Designing a minibinder against an actinomycete peptidase inhibitor I36 protein

The target is a peptidase inhibitor family I36 protein from Actinomycetes, possibly a single domain of it.

Target sequence: MSAISARVRPLRVAVPLAASIGLLLSTGSGTAQADTTADPATACPFSRTLCLFDQPDYNGARFTAQSLNPPTGVCVDLVEHGWGGTRARSAVNNAPQTPVLFAGSDCTGSPLPLSGNGLNASFTFDAKSVIVH

Starting binder sequence: MKKKIKIAGYEIYVDDVKIKDNYIEFEAYTKKDGKTYLYVEVEINKNAIVSQGPEEERDEALDEFFKFLNGLGDLPKKERDKKIDELKELLK

A model of the two together, with the target as the first chain:
């Protein structure tokens, strides 16, 4: 997760919440394991938005995408944002239509609809793009 | 040079701003207690709003900023486009 995205954008400043980082990490030294399920409403608190997470159960880094032309599907490139391949492992969708991951660029190739009533707690799919509505 | 803007009642710092006819791209972060809290990449283009950030260290101001950004899709198109144009002017 601390991996640099495929887009060569350095993490700005290694000075996160210095005091809170150290203390919070220590406080959570059994830090909620990746095997615990995050609350989807807290993990993705945005209307009309697809959230992808790089760990199962809505944990890890978060990628969000929303269409500005509903109800028309819009294709979002995952590779250019460093989210290509099997990086996405869970998803919360708050948009009314089912998003679809695609193995090819420009929403071509094999599809994987994220159809679990907006909640897809675990999947592995080599994706290059996604349609959101 | 970093810019300070006010969105949704929060002062947000932006950097690496790129504005083109078809998109806005930038990094956003906040400061609290004299310290910088790092943030997220944001891209808004004519078809989509896209953002990403790490698992850790999301503070309240950035959470509200994401709610503002991702709330744009709930607005009628004319109102949304006006707010996006206003955001472009703030970032210039």
């Amino acid at each position: 997760m601390s991996a640099i995205s495929a887009r060569v954008r350095p993490l700005r400043v290694a000075v996160p919440l210095a005091a809170s980082i150290g203390l919070l990490l220590s406080t959570g030294s059994g830090t909620a394991q990746a095997d615990t399920t995050a609350d989807p409403a807290t993990a993705c608190p945005f209307s009309r938005t697809l959230c992808l997470f790089d760990q199962p159960d809505y944990n890890g880094a978060r990628f969000t995408a929303q269409s500005l032309n509903p109800p028309t599907g819009v294709c979002v490139d995952l590779v250019e944002h460093g989210w290509g391949g099997t990086r996405a492992r869970s998803a919360v969708n708050n948009a009314p239509q089912t998003p679809v991951l695609f193995a090819g660029s420009d929403c071509t190739g094999s599809p994987l609809p994220l159809s679990g009533n907006g909640l897809n707690a675990s999947f592995t799919f080599d994706a290059k793009s996604v349609i959101v509505h | 040079m970093k810019k300070k803007i006010k969105i949704a009642g929060y002062e947000i710092y932006v950097d690496d701003v790129k504005i083109k006819d078809n998109y806005i791209e930038f990094e956003a972060y906040t400061k609290k207690d004299g310290k910088t809290y790092l943030y997220v990449e944001v891209e808004i283009n004519k078809n989509a709003i896209v953002s990403q950030g790490p698992e850790e260290e999301r503070d309240e101001a950035l959470d509200e900023f994401f709610k503002f950004l991702n709330g744009l899709g709930d607005l009628p198109k004319k109102e949304r486009d006006k707010k996006i144009d206003e955001l472009k002017e703030l970032l210039k």

All structures and binding changes here are computed predictions, not laboratory measurements.

Problem. The starting binder is the first working design. What does the substitution V50→I, in its sixth strand, do?

Solution. Predicted affinity is about the same. V50 rests against target F63 and H81, and isoleucine, one carbon larger, also reaches target V76. The extra nonpolar contact fits but brings no clear gain, so the working design keeps valine.

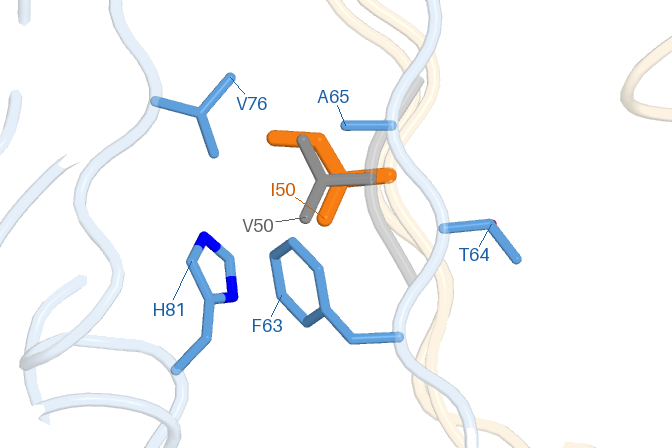
Binder V50→I beside target F63, V76 and H81, with the old side chain gray, the new one orange and target residues blue. These views use one predicted model apiece and draw its polar contacts as dashes; the discussion ignores those that don't recur across predictions.

Problem. How does a variant with the loop substitutions D16→E + N47→K compare?

Solution. It leaves predicted affinity essentially unchanged and is set aside. Position 16 loses its salt bridge to target R12, and binder I49 loses side-chain contact with target Q66. K47 trades a hydrogen bond to target N69 for one to the target C75 backbone. It still touches target V74 and pairs with target L68 backbone to backbone, a bond that needs no particular side chain.

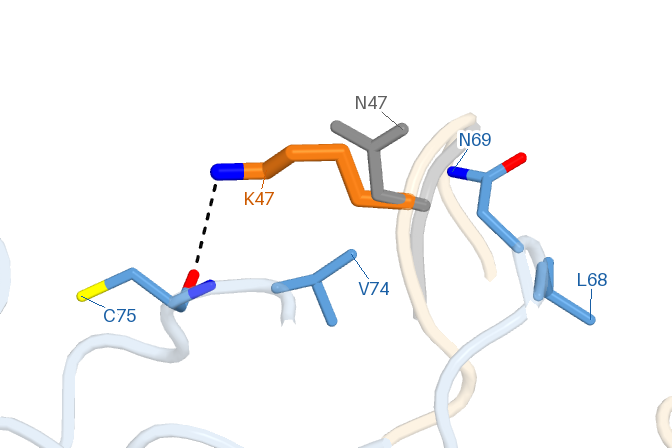
Binder N47→K with target L68, N69, V74 and C75.

Problem. What follows from K46→S + A48→F, where a loop enters the sixth strand?

Solution. Predicted affinity holds level, and neither substitution is kept. Position 46 only grazes target L68 and N69 either way. A48 lies against target V74, whereas the bulky phenylalanine meets target V76. The binder repositions, with V50 gaining target A65 and I49 losing side-chain contact with target Q66, so the contacts seem merely redistributed.

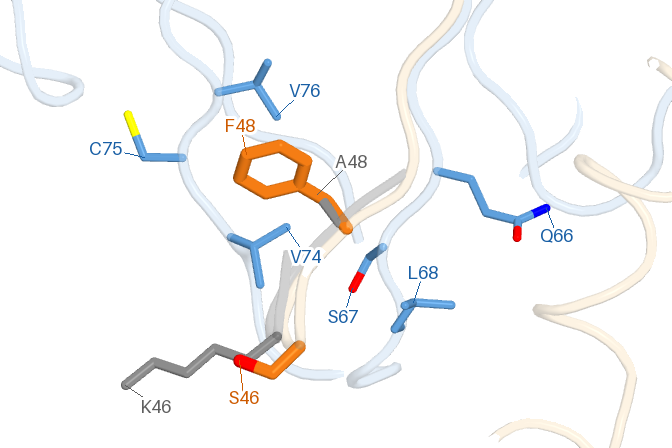
Binder K46→S + A48→F near target L68, V74 and V76.

Problem. What happens with R58→G in a loop + R80→K in the second helix?

Solution. There is no clear change in predicted affinity, and both arginines stay. K80, like arginine, lies along target L68 and hydrogen-bonds to its backbone. Glycine removes a positive charge from beside target R62, but the binder moves, losing the N47 bond to target N69 and the E55 contact with target G60. These effects may cancel.

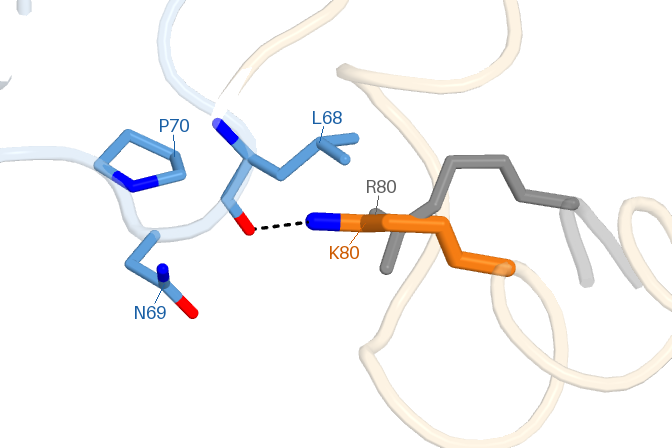
Binder R80→K with target L68, N69 and P70.

Problem. Does I49→L, in the sixth strand, make a difference?

Solution. Predicted affinity is much as before, so isoleucine remains. Both isomers pair with the target Q66 backbone and nestle against target Q66 and L68, suggesting that either shape serves. Elsewhere, binder Y39 gains a hydrogen bond to the target V13 backbone without evident benefit.

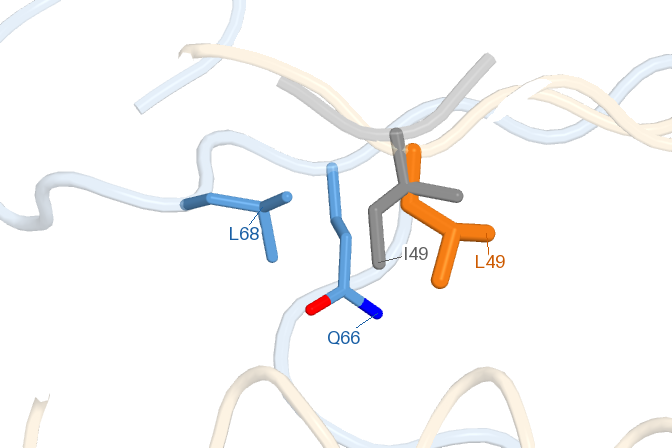
Binder I49→L with target Q66 and L68.

Problem. How does D15→P + E41→D, in the second and fifth strands, fare?

Solution. The variant matches the working design in predicted affinity and is not adopted. Proline gives up the salt bridge to target R12, and the shorter D41 only brushes target R9, with which glutamate formed a salt bridge. These ion pairs appear to contribute little.

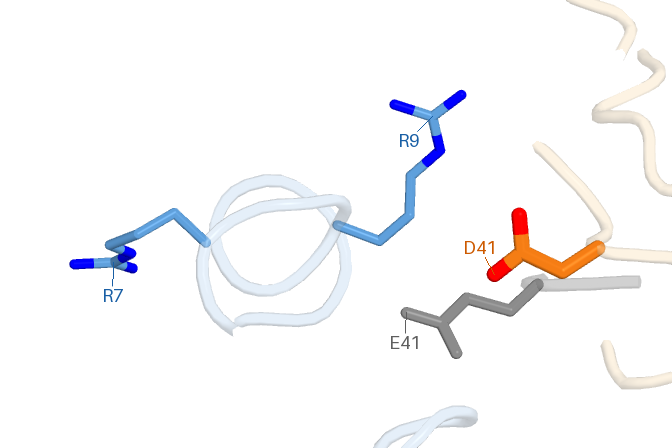
Binder E41→D with target R7 and R9.

Problem. What comes of P54→L + E57→I, in the loop after the sixth strand?

Solution. Predicted affinity stays about level, and the pair is dropped. P54 skims target A61, while leucine meets target V8. Position 57 has no lasting contact in either form. The binder settles differently and its G73 backbone bonds to target R48, but the greasier loop offers no net advantage.

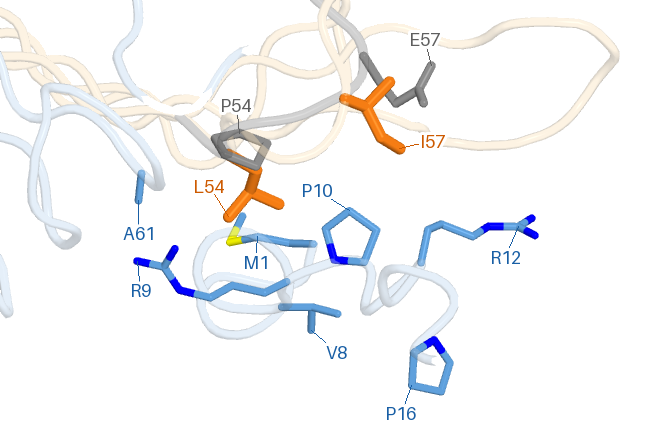
Binder P54→L + E57→I with target residues including V8 and A61.

Problem. What is the effect of T36→V + V50→A, in the fifth and sixth strands?

Solution. Predicted affinity hardly moves, so the working design stands. Position 36 loses a glancing contact with target V15 and P16. In a shifted arrangement, A50 still touches target F63 but no longer reaches H81. A small nonpolar side chain is apparently tolerated here.

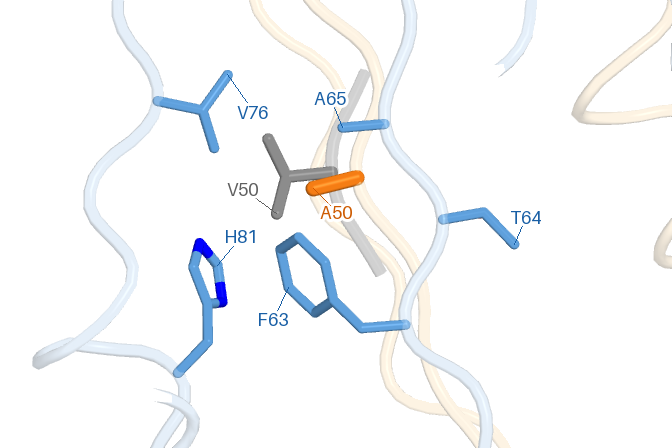
Binder V50→A near target F63, V76 and H81.

Problem. How does E25→D in the fourth strand + D74→E in the first helix compare?

Solution. The two designs have similar predicted affinity, and the variant is left behind. The shorter D25 keeps a salt bridge to target R9 but loses the one to R7. As the binder shifts, position 74 goes from hydrogen-bonding with target S47 to resting against target S47 and R48.

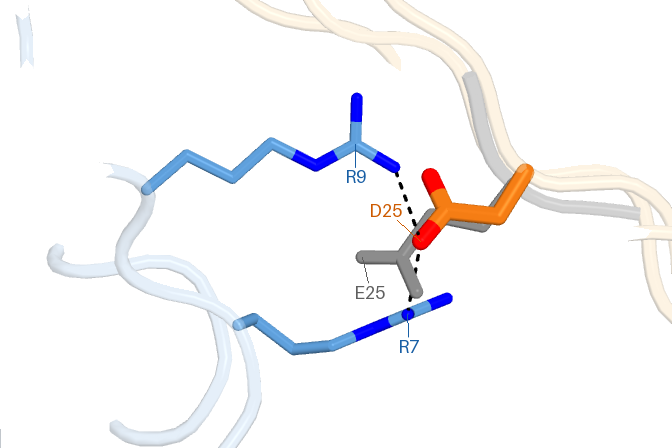
Binder E25→D with target R7 and R9.

Problem. What about L38→Y + V50→I, in the fifth and sixth strands?

Solution. Predicted affinity is higher, and this variant becomes the working design. I50 again adds target V76 to its contacts with F63 and H81, while position 38 makes no persistent target contact before or after. The binder repositions, and I49 loses side-chain contact with target Q66. Since V50→I alone was neutral, the gain may depend on the combination or the new placement. The contacts do not settle it.

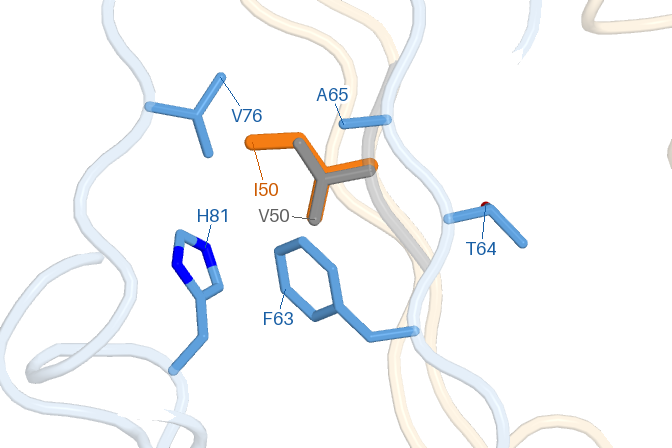
Binder V50→I with target F63, T64, A65, V76 and H81.

Problem. What happens with R58→K in a loop + K67→R in the first helix?

Solution. Predicted affinity is roughly unchanged, and neither is carried forward. In the new working design, R58 bonds to the target G60 backbone and lies against target R62 despite their like charges. K58 does neither. K67 leans on target P45 and F46, which arginine only skims. The binder also moves, breaking the salt bridge from E27 to target R12. These contacts seem individually modest or offset by relief of repulsion.

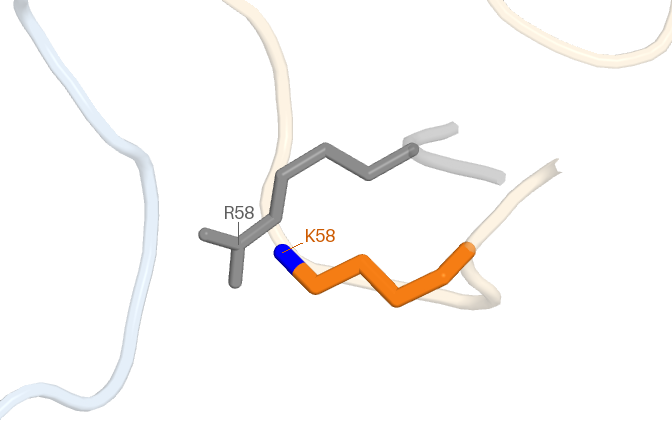
Binder R58→K, with the old binder laid onto the new pose and no target residue close enough to be drawn.

Problem. What does F66→I, in the first helix, do?

Solution. It gives higher predicted affinity and joins the working design. Both side chains sit against target F46, so the partner is unchanged. As the only substitution, isoleucine earns the credit. Its compact, branched shape may fit beside the target ring better than another ring does, though the contacts alone do not show why.

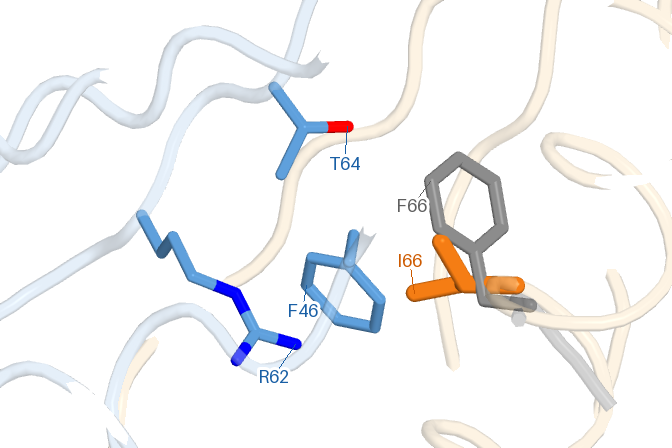
Binder F66→I with target F46, R62 and T64.

Problem. How does I50→K in the sixth strand + I66→Y in the first helix fare?

Solution. Predicted affinity is lower, so both isoleucines stay. K50 retains target F63, V76 and H81, adds A65 and hydrogen-bonds to H81, but it brings a charge into largely nonpolar surroundings. Y66 puts a ring back against target F46. The binder shifts: G73 gains a backbone bond to target Q66, E27 loses a salt bridge to target R9, and R58 leaves target G60 and R62. Either substitution could be responsible.

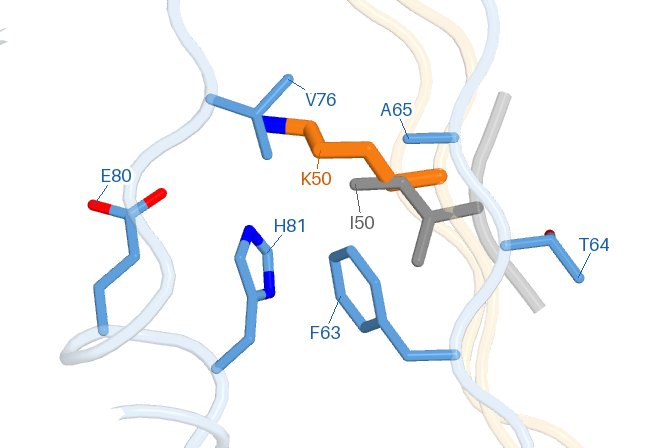
Binder I50→K with target F63, A65, V76 and H81.

Problem. What results from E41→K in the fifth strand + D74→E in the first helix?

Solution. The variant has higher predicted affinity and becomes the working design. Here D74 hydrogen-bonds to target S47 and forms a salt bridge with target R48. The longer glutamate keeps that bridge, lies along R48 and bonds to target Q66 instead of S47. The binder G73 backbone also bonds to R48. Position 41 has no sustained target contact either way. The closer fit around R48 is a plausible cause, but D74→E was neutral alongside E25→D, so the credit belongs to the pair.

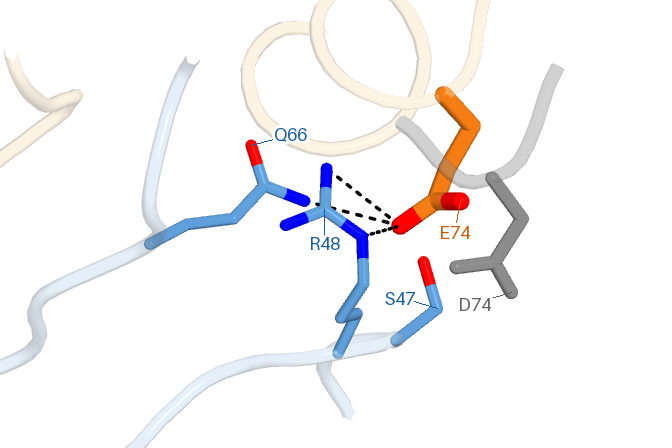
Binder D74→E with target S47, R48 and Q66.

Problem. What is the effect of D63→N + R80→E, one in each helix?

Solution. This time predicted affinity is lower, and the variant is discarded. N63 keeps target F46 and adds P45, but its salt bridge with target R62 becomes a hydrogen bond. E80 still touches target L68 but cannot donate a hydrogen bond to its backbone, as arginine and lysine do. The binder also moves. Either lost interaction could explain the drop.

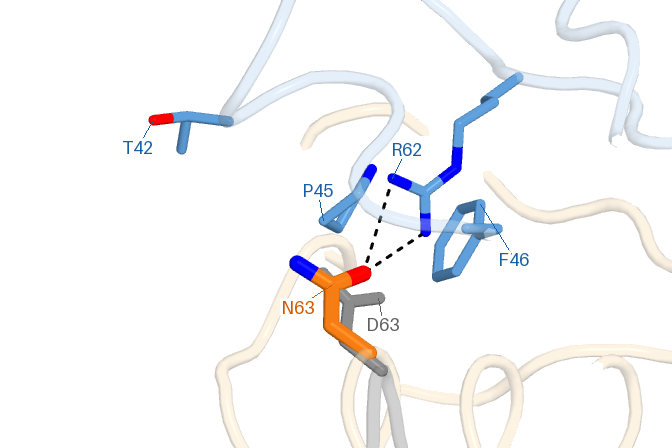
Binder D63→N with target P45, F46 and R62.

Problem. How does P54→E in a loop + N70→Y in the first helix compare?

Solution. Predicted affinity comes out about equal, and the working design is retained. E54 forms a salt bridge with target R87. N70 bonds to target T49 and Q66. Tyrosine keeps the backbone bond to Q66, spreads over target F46, T49 and T64 to Q66, and bonds to T64 and A65. The bond to T49 goes, as does the one from binder E74 to target Q66. Broader contact need not mean tighter predicted binding.

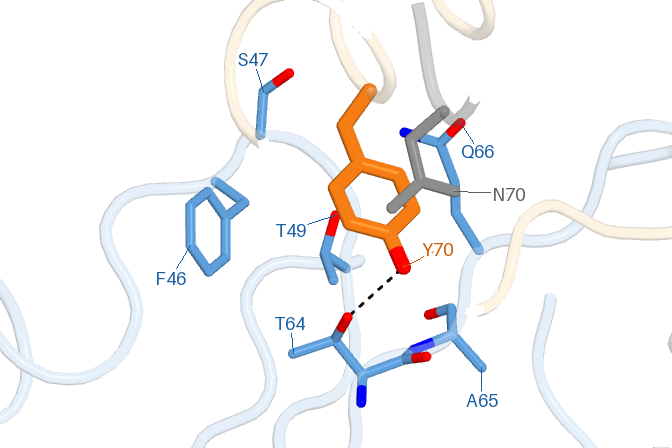
Binder N70→Y with target F46, T49, T64, A65 and Q66.

Problem. What does Y38→D, in the fifth strand, do?

Solution. Predicted affinity is little changed, and tyrosine stays. Y38 merely brushes target R12, and aspartate makes no lasting contact. Binder E74 again loses its bond to target Q66. Neither that bond nor the tyrosine ring looks essential in this design.

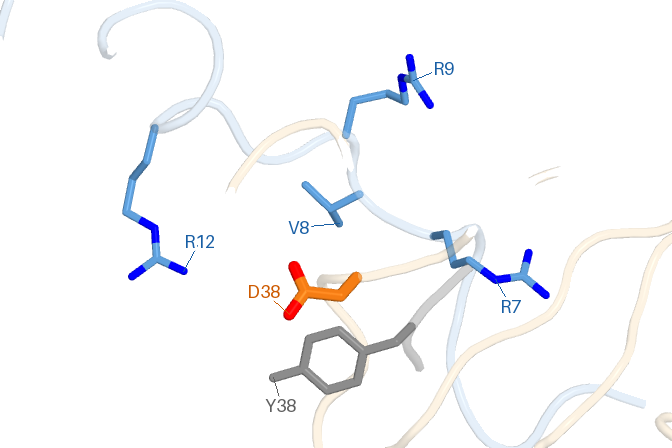
Binder Y38→D near target R7, V8, R9 and R12.

Problem. What follows from K35→M, in the same strand?

Solution. Predicted affinity remains about the same, so lysine is kept. Neither side chain engages the target consistently, which probably explains why removing the charge matters little.

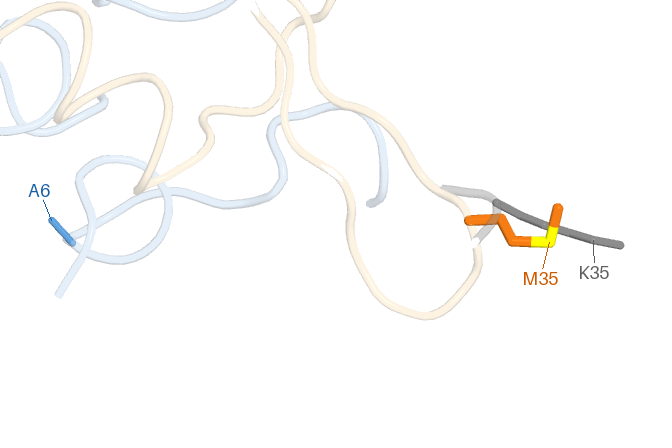
Binder K35→M near target A6.

The best design overall carries L38→Y + E41→K + V50→I + F66→I + D74→E. Its predicted affinity is far higher than the starting binder's, and its interface is modelled with confidence.

Final binder sequence: MKKKIKIAGYEIYVDDVKIKDNYIEFEAYTKKDGKTYYYVKVEINKNAIISQGPEEERDEALDEFIKFLNGLGELPKKERDKKIDELKELLK

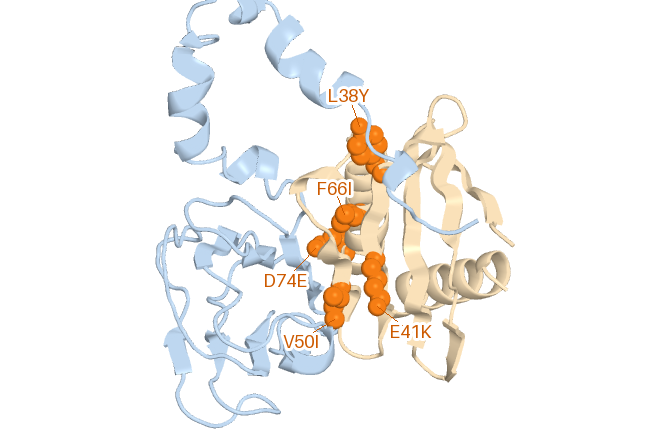
The final complex, with the target pale blue, the binder pale orange and side chains that differ from the start as orange spheres.

The predictions favor a binder that lays a strand along the target's own. Binder N47, I49, S51 and G53 pair through their backbones with target L68, Q66, T64 and R62. Nonpolar side chains suit position 49, against target L68, and position 50, against target F63, V76 and H81. Binder E43 and Q52 hydrogen-bond to target H81, though neither was varied.

In the first helix, the predictions favor isoleucine over phenylalanine at 66, against target F46, with binder D63 and K67 touching the same ring. They support acidic residues facing the target's arginines, aspartate at 63 for R62 and glutamate at 74 for R48, and a long basic donor at 80 for the target L68 backbone. The evidence for these charged positions comes from paired substitutions.

The combinations to avoid are lysine at 50 with tyrosine at 66, and asparagine at 63 with glutamate at 80, since each lowers predicted affinity. Salt bridges to target R7, R9 and R12 appear dispensable, and the final interface does without them.